# Side-chain swaps in a nanobody against a Terriglobales SRPBCC protein

The target is an SRPBCC domain-containing protein from Terriglobales: MGTATAPKAQQNLQVLEVVREVEIAASIDIVFETVLEQLGPMLSCGEDAPLLDMKLEAWPGGRWFRDLGNGAGHLWGHVQAIRPPELLELHGPMFMSAAATSHVQFRLQEVDGLTRLDFSHRAMGLIPLELQDGVDVNQGWTNYFAKLRGCVDKRLKP

The starting binder is a 120-residue nanobody (VHH): QVQLVESGGGLVQAGGSLRLSCAASGSIDRFDLMGWYRQAPGKQRELVAAIANDGNTHYGDFVKGRFTISRGNAKNTVYLQMNSLSVEDTAVYYCAAEGPFRNMNPQAYWGQGTQVTVSS

The site has two main parts. In one, target loop residues P50, L51 and L52 and strand residues R66 and L68 offer aliphatic surface, backbone hydrogen bonds and a positive charge. In the other, target W76 and helical residues from E130 to Y144 present aromatic and acidic groups to the binder's CDR3 loop.

Numbering is sequential along each chain and follows no antibody scheme. All structures and binding effects here are computed, not measured. Each design is built from and compared with the best so far, called the working design.

## Design 1: G35W/M104L

Binder G35 in CDR1 grazes target L51, while M104 in CDR3 lies against target W76, G140, W141 and Y144. Predicted binding is essentially unchanged, and neither swap is kept. The nanobody docks differently, with W35 on target L52, R66 and L68, and L104 on target N143 and K147. The new contacts may simply offset those lost.

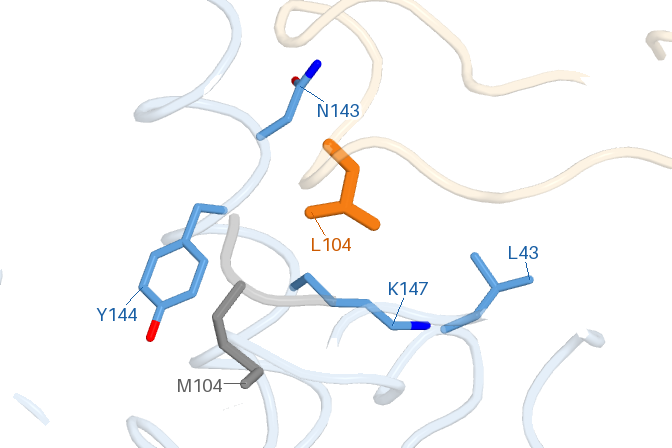
M104L near target N143, Y144 and K147, with the old binder laid onto the new pose (old side chain gray, new orange, target residues blue). Throughout, dashed lines are the polar contacts of just the one model drawn; some don't hold up in repeat predictions, and the text doesn't count them.

## Design 2: R102G/N105L

In CDR3, R102 rests on target E130, L131 and D136, and N105 on target N143. The pair is predicted to diminish binding. No reliable binding geometry emerges. Removing a positive charge beside two acids is a plausible cost, though the swaps cannot be separated.

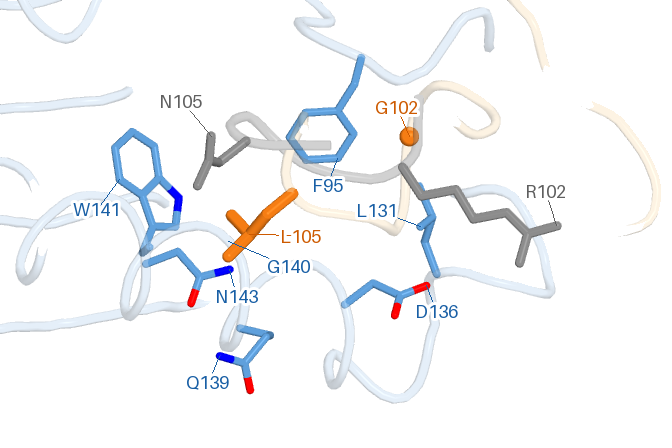
R102G/N105L laid onto the earlier pose, near target L131, D136 and N143.

## Design 3: M104I

This swap places a branched side chain where binder M104 meets target W76, G140, W141 and Y144. Predicted binding is stronger, and this becomes the working design. I104 trades target Y144 for W64 and retains the other contacts. Its compact hydrocarbon shape may suit the cluster of tryptophans.

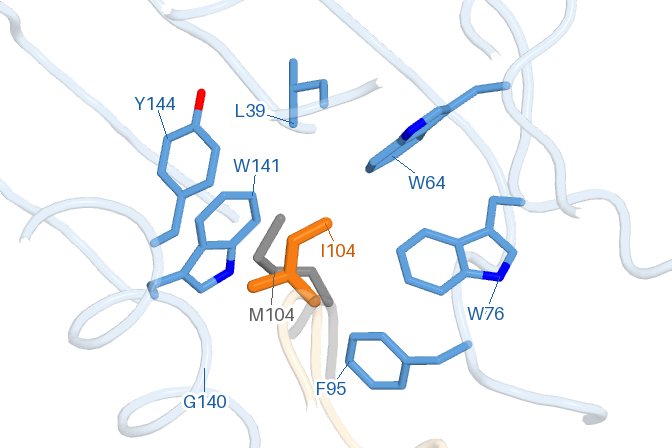
M104I among target W64, W76, G140 and W141.

## Design 4: N103Y/I104Y

Binder N103 sits against target G140, and I104 against that glycine and the tryptophans. The predicted effect is strongly negative. The nanobody's placement becomes uncertain, perhaps because two bulky rings cannot fit so close to the target helix.

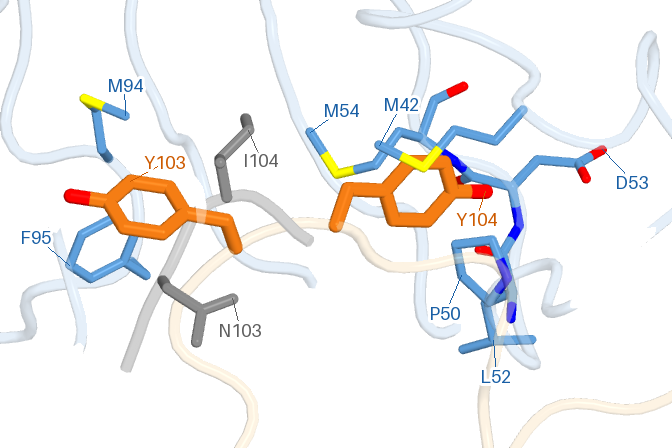
N103Y/I104Y laid onto the earlier pose, with target M42, M94 and F95.

## Design 5: N103S

Here the only change is to binder N103, the neighbor of target G140. Serine is predicted to destabilize the complex. It only skims target W76, F95, D136 and G140, suggesting that it is too short to preserve the packing.

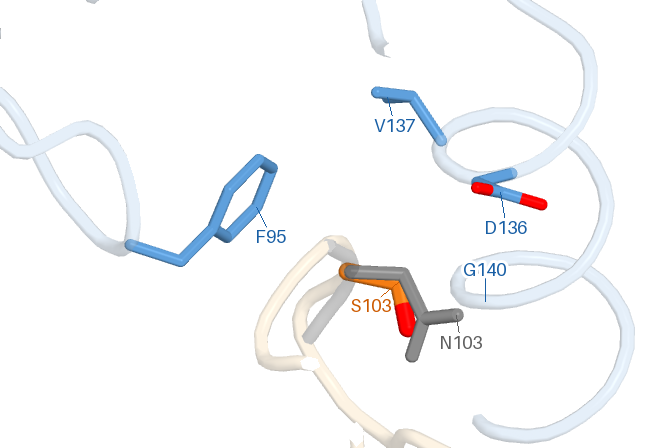
N103S beside target F95, D136 and G140.

## Design 6: H58D/N103S

H58 in CDR2 contacts target L52, L68 and G69 and hydrogen-bonds to the G69 backbone, while binder N103 meets target G140. Predicted binding is weaker. D58 retains only a glancing contact with target L52, and S103 again sits loosely. A carboxylate probably suits the leucines poorly, but N103S is already unfavorable alone.

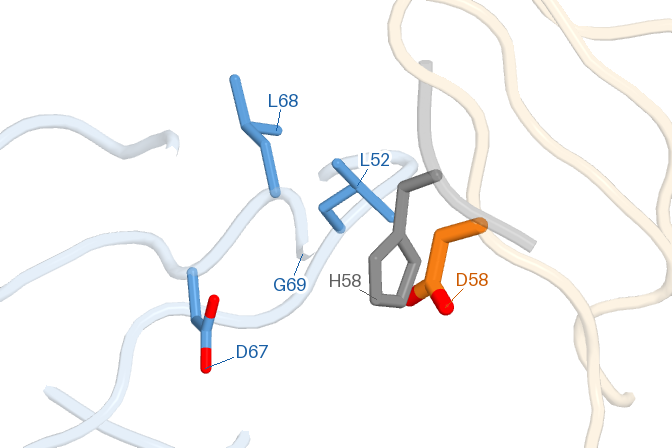
H58D near target L52, L68 and G69.

## Design 7: A97K/Q107L

Within CDR3, A97 brushes target L51 and Q107 has no consistent partner. These swaps are predicted to diminish binding sharply. The complex cannot be modelled with confidence, and the sparse original contacts do not explain so large a loss.

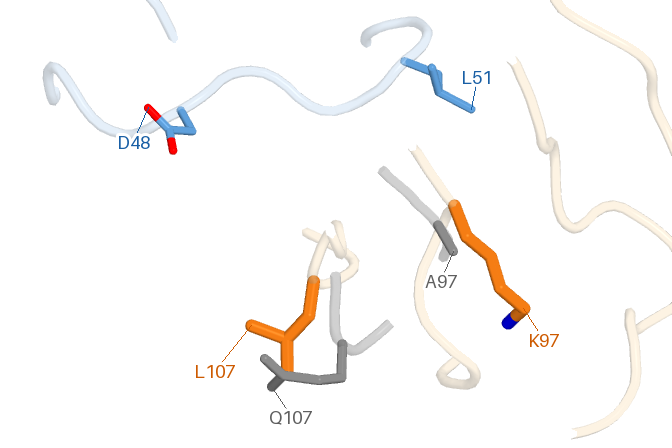
A97K/Q107L with target D48 and L51.

## Design 8: T57I

T57 in CDR2 lies at the fringe of target L68, G69 and N70. The predicted effect is negative. I57 grazes only N70, while binder H58 loses its packing with target L52 and binder E98 its hydrogen bond to the target L51 backbone. The cost may therefore be indirect.

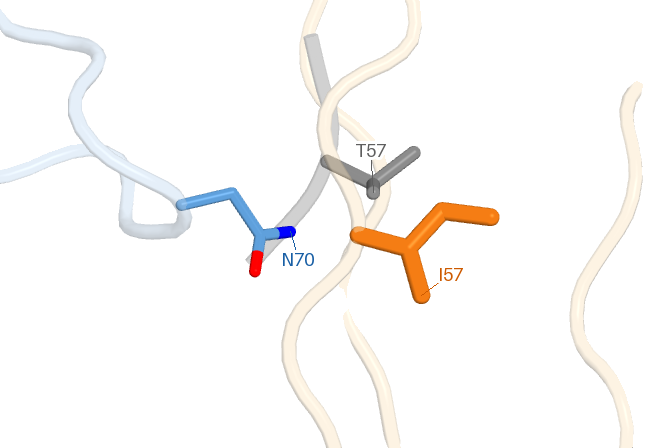
T57I beside target N70.

## Design 9: M34Y/Q107R

M34 in CDR1 makes marginal contact with target L51, and binder Q107 makes no lasting contact. Together the swaps are predicted to destabilize the complex. No dependable arrangement results. Position 34 typically faces the nanobody core, so tyrosine might disturb the fold, but the contacts offer no explanation.

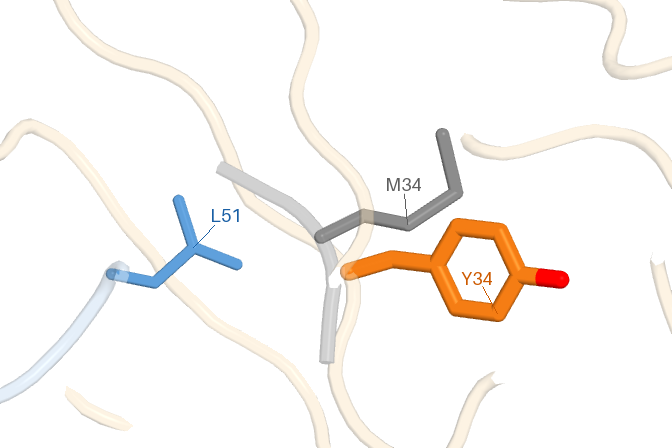
M34Y near target L51.

## Design 10: D32E/F101P

D32 in CDR1 has no regular partner, and F101 in CDR3 leans on target R66. The pair is predicted to boost binding, and both swaps join M104I in the working design. E32 remains unengaged, while P101 meets target F95. Binder N56 and N105 gain hydrogen bonds to the backbones of target G69 and G140, respectively, although binder R102 leaves target L131. Proline may hold CDR3 in a useful shape, but its contribution is not isolated.

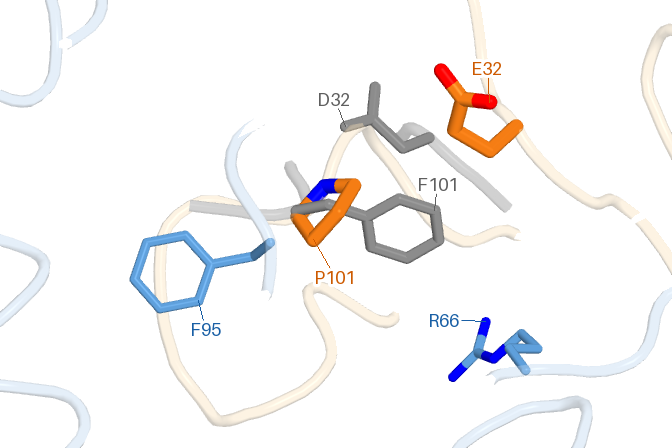
D32E/F101P with target R66 and F95.

## Design 11: H58M/E98M

Binder H58 contacts target L52 and L68 and bonds to the L68 backbone. E98 in CDR3 lies against target P50 and L51, bonds to the L51 backbone and forms a salt bridge with target R66. Predicted binding is weaker. M58 merely brushes L68, M98 keeps only the packing with L51, and binder N56 loses its bond to target G69. The lost polar interactions, which methionine cannot replace, are a likely cause.

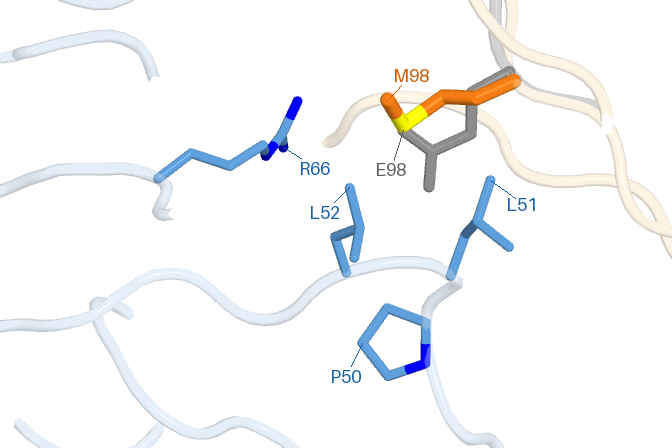
E98M among target P50, L51 and R66.

## Design 12: L33N/N103Y

L33 in CDR1 nestles against target L51, L52 and L68. Binder N103 touches target G140 and hydrogen-bonds to the D136 backbone. The combination is predicted to destabilize the complex severely, and its geometry is unresolved. A polar amide among leucines could contribute, as could crowding by Y103, which design 4 shares.

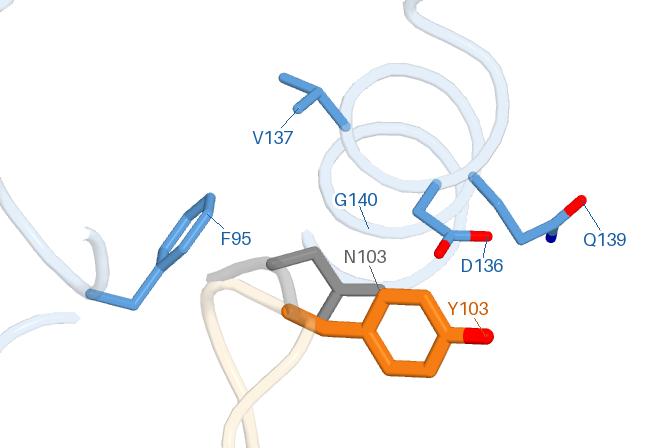
N103Y near target F95, D136 and G140.

## Design 13: L33M/N105G

Binder L33 contacts the same three target leucines, and N105 bonds to the target G140 backbone. The predicted effect is negative. M33 keeps L51 and L52, but G105 has no stable contact. Binder N56, H58 and E98 also lose interactions with target G69, L52 and P50, respectively, suggesting a general loosening.

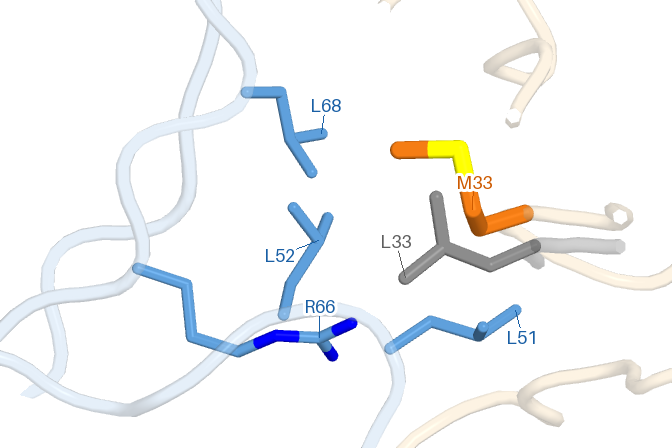
L33M beside target L51, L52 and L68.

## Design 14: D54N

D54 in CDR2 just reaches target A72. Predicted binding holds steady, and the swap is not retained. N54 lightly touches target L68, G69 and A72, while binder H58 loses its bond to the L68 backbone. Charge seems to matter little at this edge.

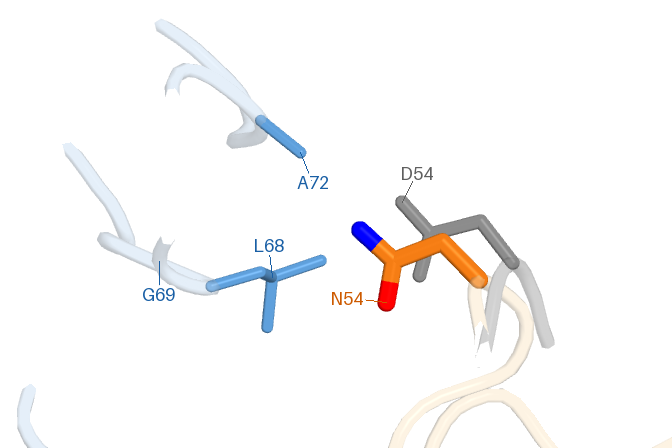
D54N near target L68, G69 and A72.

## Design 15: N103G/N105Y

Binder N103 and N105 hydrogen-bond to the target backbone at D136 and G140, respectively. Replacing both is predicted to diminish binding. Y105 gains packing with target M42, Y144 and K147, and binder P106 with target W76, but G103 makes only faint contacts. The added packing apparently fails to repay the loss of both bonds.

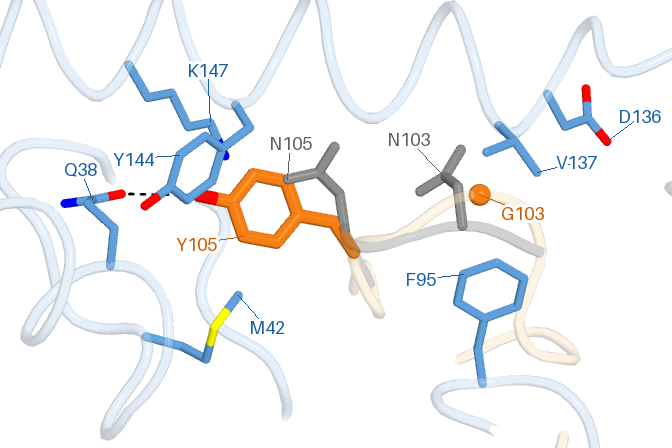
N103G/N105Y with target M42, D136, Y144 and K147.

## Design 16: G35Y/N105P

Binder G35 grazes target L51, and N105 bonds to the target G140 backbone. Predicted binding is much weaker. The nanobody shifts, placing Y35 on target L68 and P105 on target L39 and M54. As in design 1, a large ring at position 35 accompanies a different pose. Proline's rigidity and lack of a hydrogen-bond donor may add a penalty here.

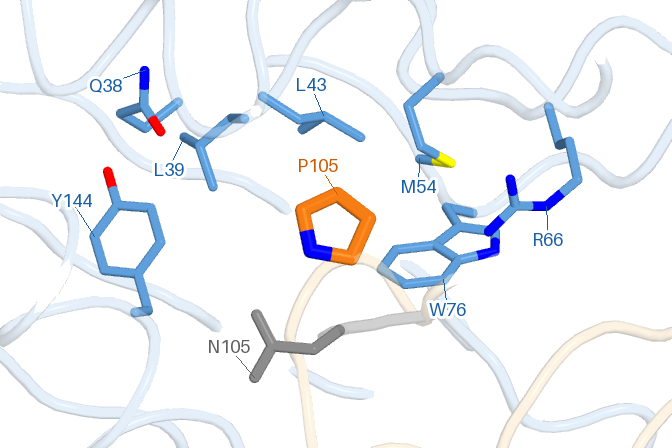
N105P near target L39 and M54.

## Design 17: I104M

Binder I104 now contacts target W64, W76, G140, W141 and Y144. Restoring methionine has a neutral predicted effect, so isoleucine stays. M104 keeps all these contacts except W64. The advantage of isoleucine in design 3 thus seems to depend on its surroundings, and reaching W64 cannot fully explain it.

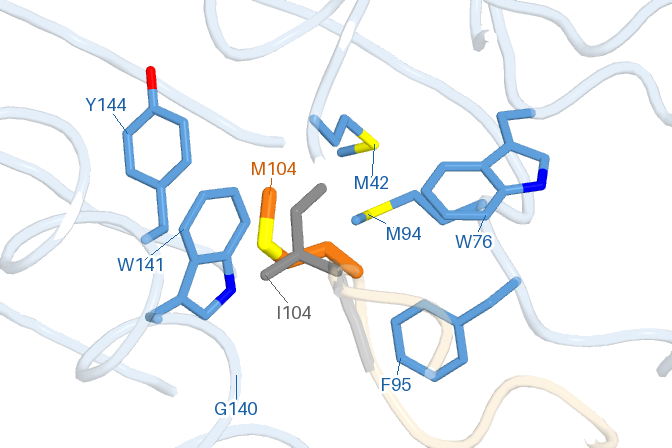
I104M among target W76, G140, W141 and Y144.

## Design 18: L33A/A108Y

Binder L33 rests on target L51, L52 and L68, while A108 in CDR3 skims target A49. The pair is predicted to boost binding greatly, and both swaps are kept. Y108 lies against target L51 and hydrogen-bonds to its backbone, while A33 retains only L52. Binder framework residues Y37 and R45 gain packing with target D48, and Y37 bonds to the target A49 backbone. Binder H58 gives up its contacts with target L52 and L68. The smaller and larger side chains may together let the nanobody settle toward this target loop, but neither can be credited alone.

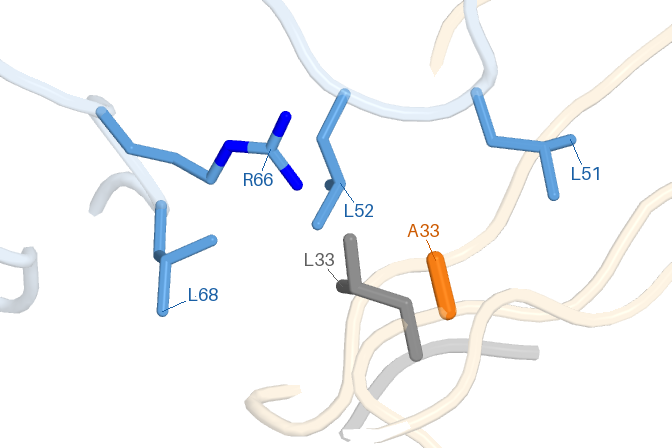
L33A beside target L51, L52 and L68.

## What the target asks of a binder

The best design overall carries D32E/L33A/F101P/M104I/A108Y. Its interface is confidently modelled, and its predicted binding is much stronger than that of the start.

Its sequence is: QVQLVESGGGLVQAGGSLRLSCAASGSIDRFEAMGWYRQAPGKQRELVAAIANDGNTHYGDFVKGRFTISRGNAKNTVYLQMNSLSVEDTAVYYCAAEGPPRNINPQYYWGQGTQVTVSS

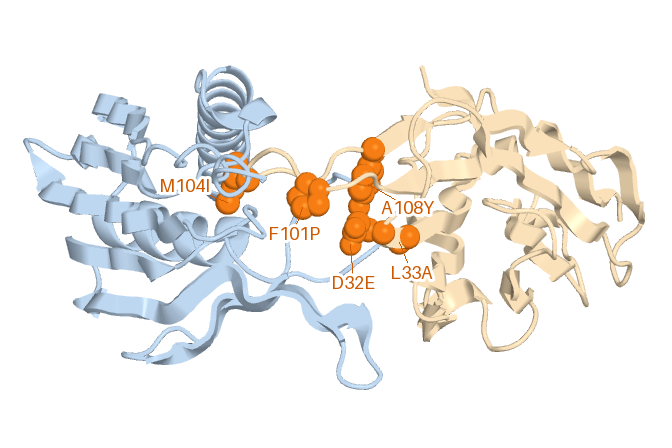
The final complex, with the target pale blue, the binder pale orange and side chains that differ from the start as orange spheres.

Along the target loop from G46 to L52, the predictions favor packing combined with backbone hydrogen bonds. Binder Y37 and Y108 supply both, the latter paired with a small residue at 33. Binder Q44, L47 and A50 extend this surface, and nearby N56 bonds to the target L68 backbone. Complementary charges link binder R45, E98 and R102 to target D48, R66 and D136, respectively.

On the helical side, the predictions favor asparagines at binder 103 and 105, which bond to the target backbone. Between them, isoleucine or methionine at 104 fits against the target tryptophans. Binder P101, tested only with E32, adds contact with target F95.

The predictions argue against shortening binder N103 or placing isoleucine at 57. On the less direct evidence of paired swaps, they also disfavor tyrosines at 103 to 105, removal of the charges at 98 and 102, and the combinations A97K/Q107L and M34Y/Q107R. Bulky rings at binder 35 warrant caution, since both designs containing one dock differently with no predicted gain.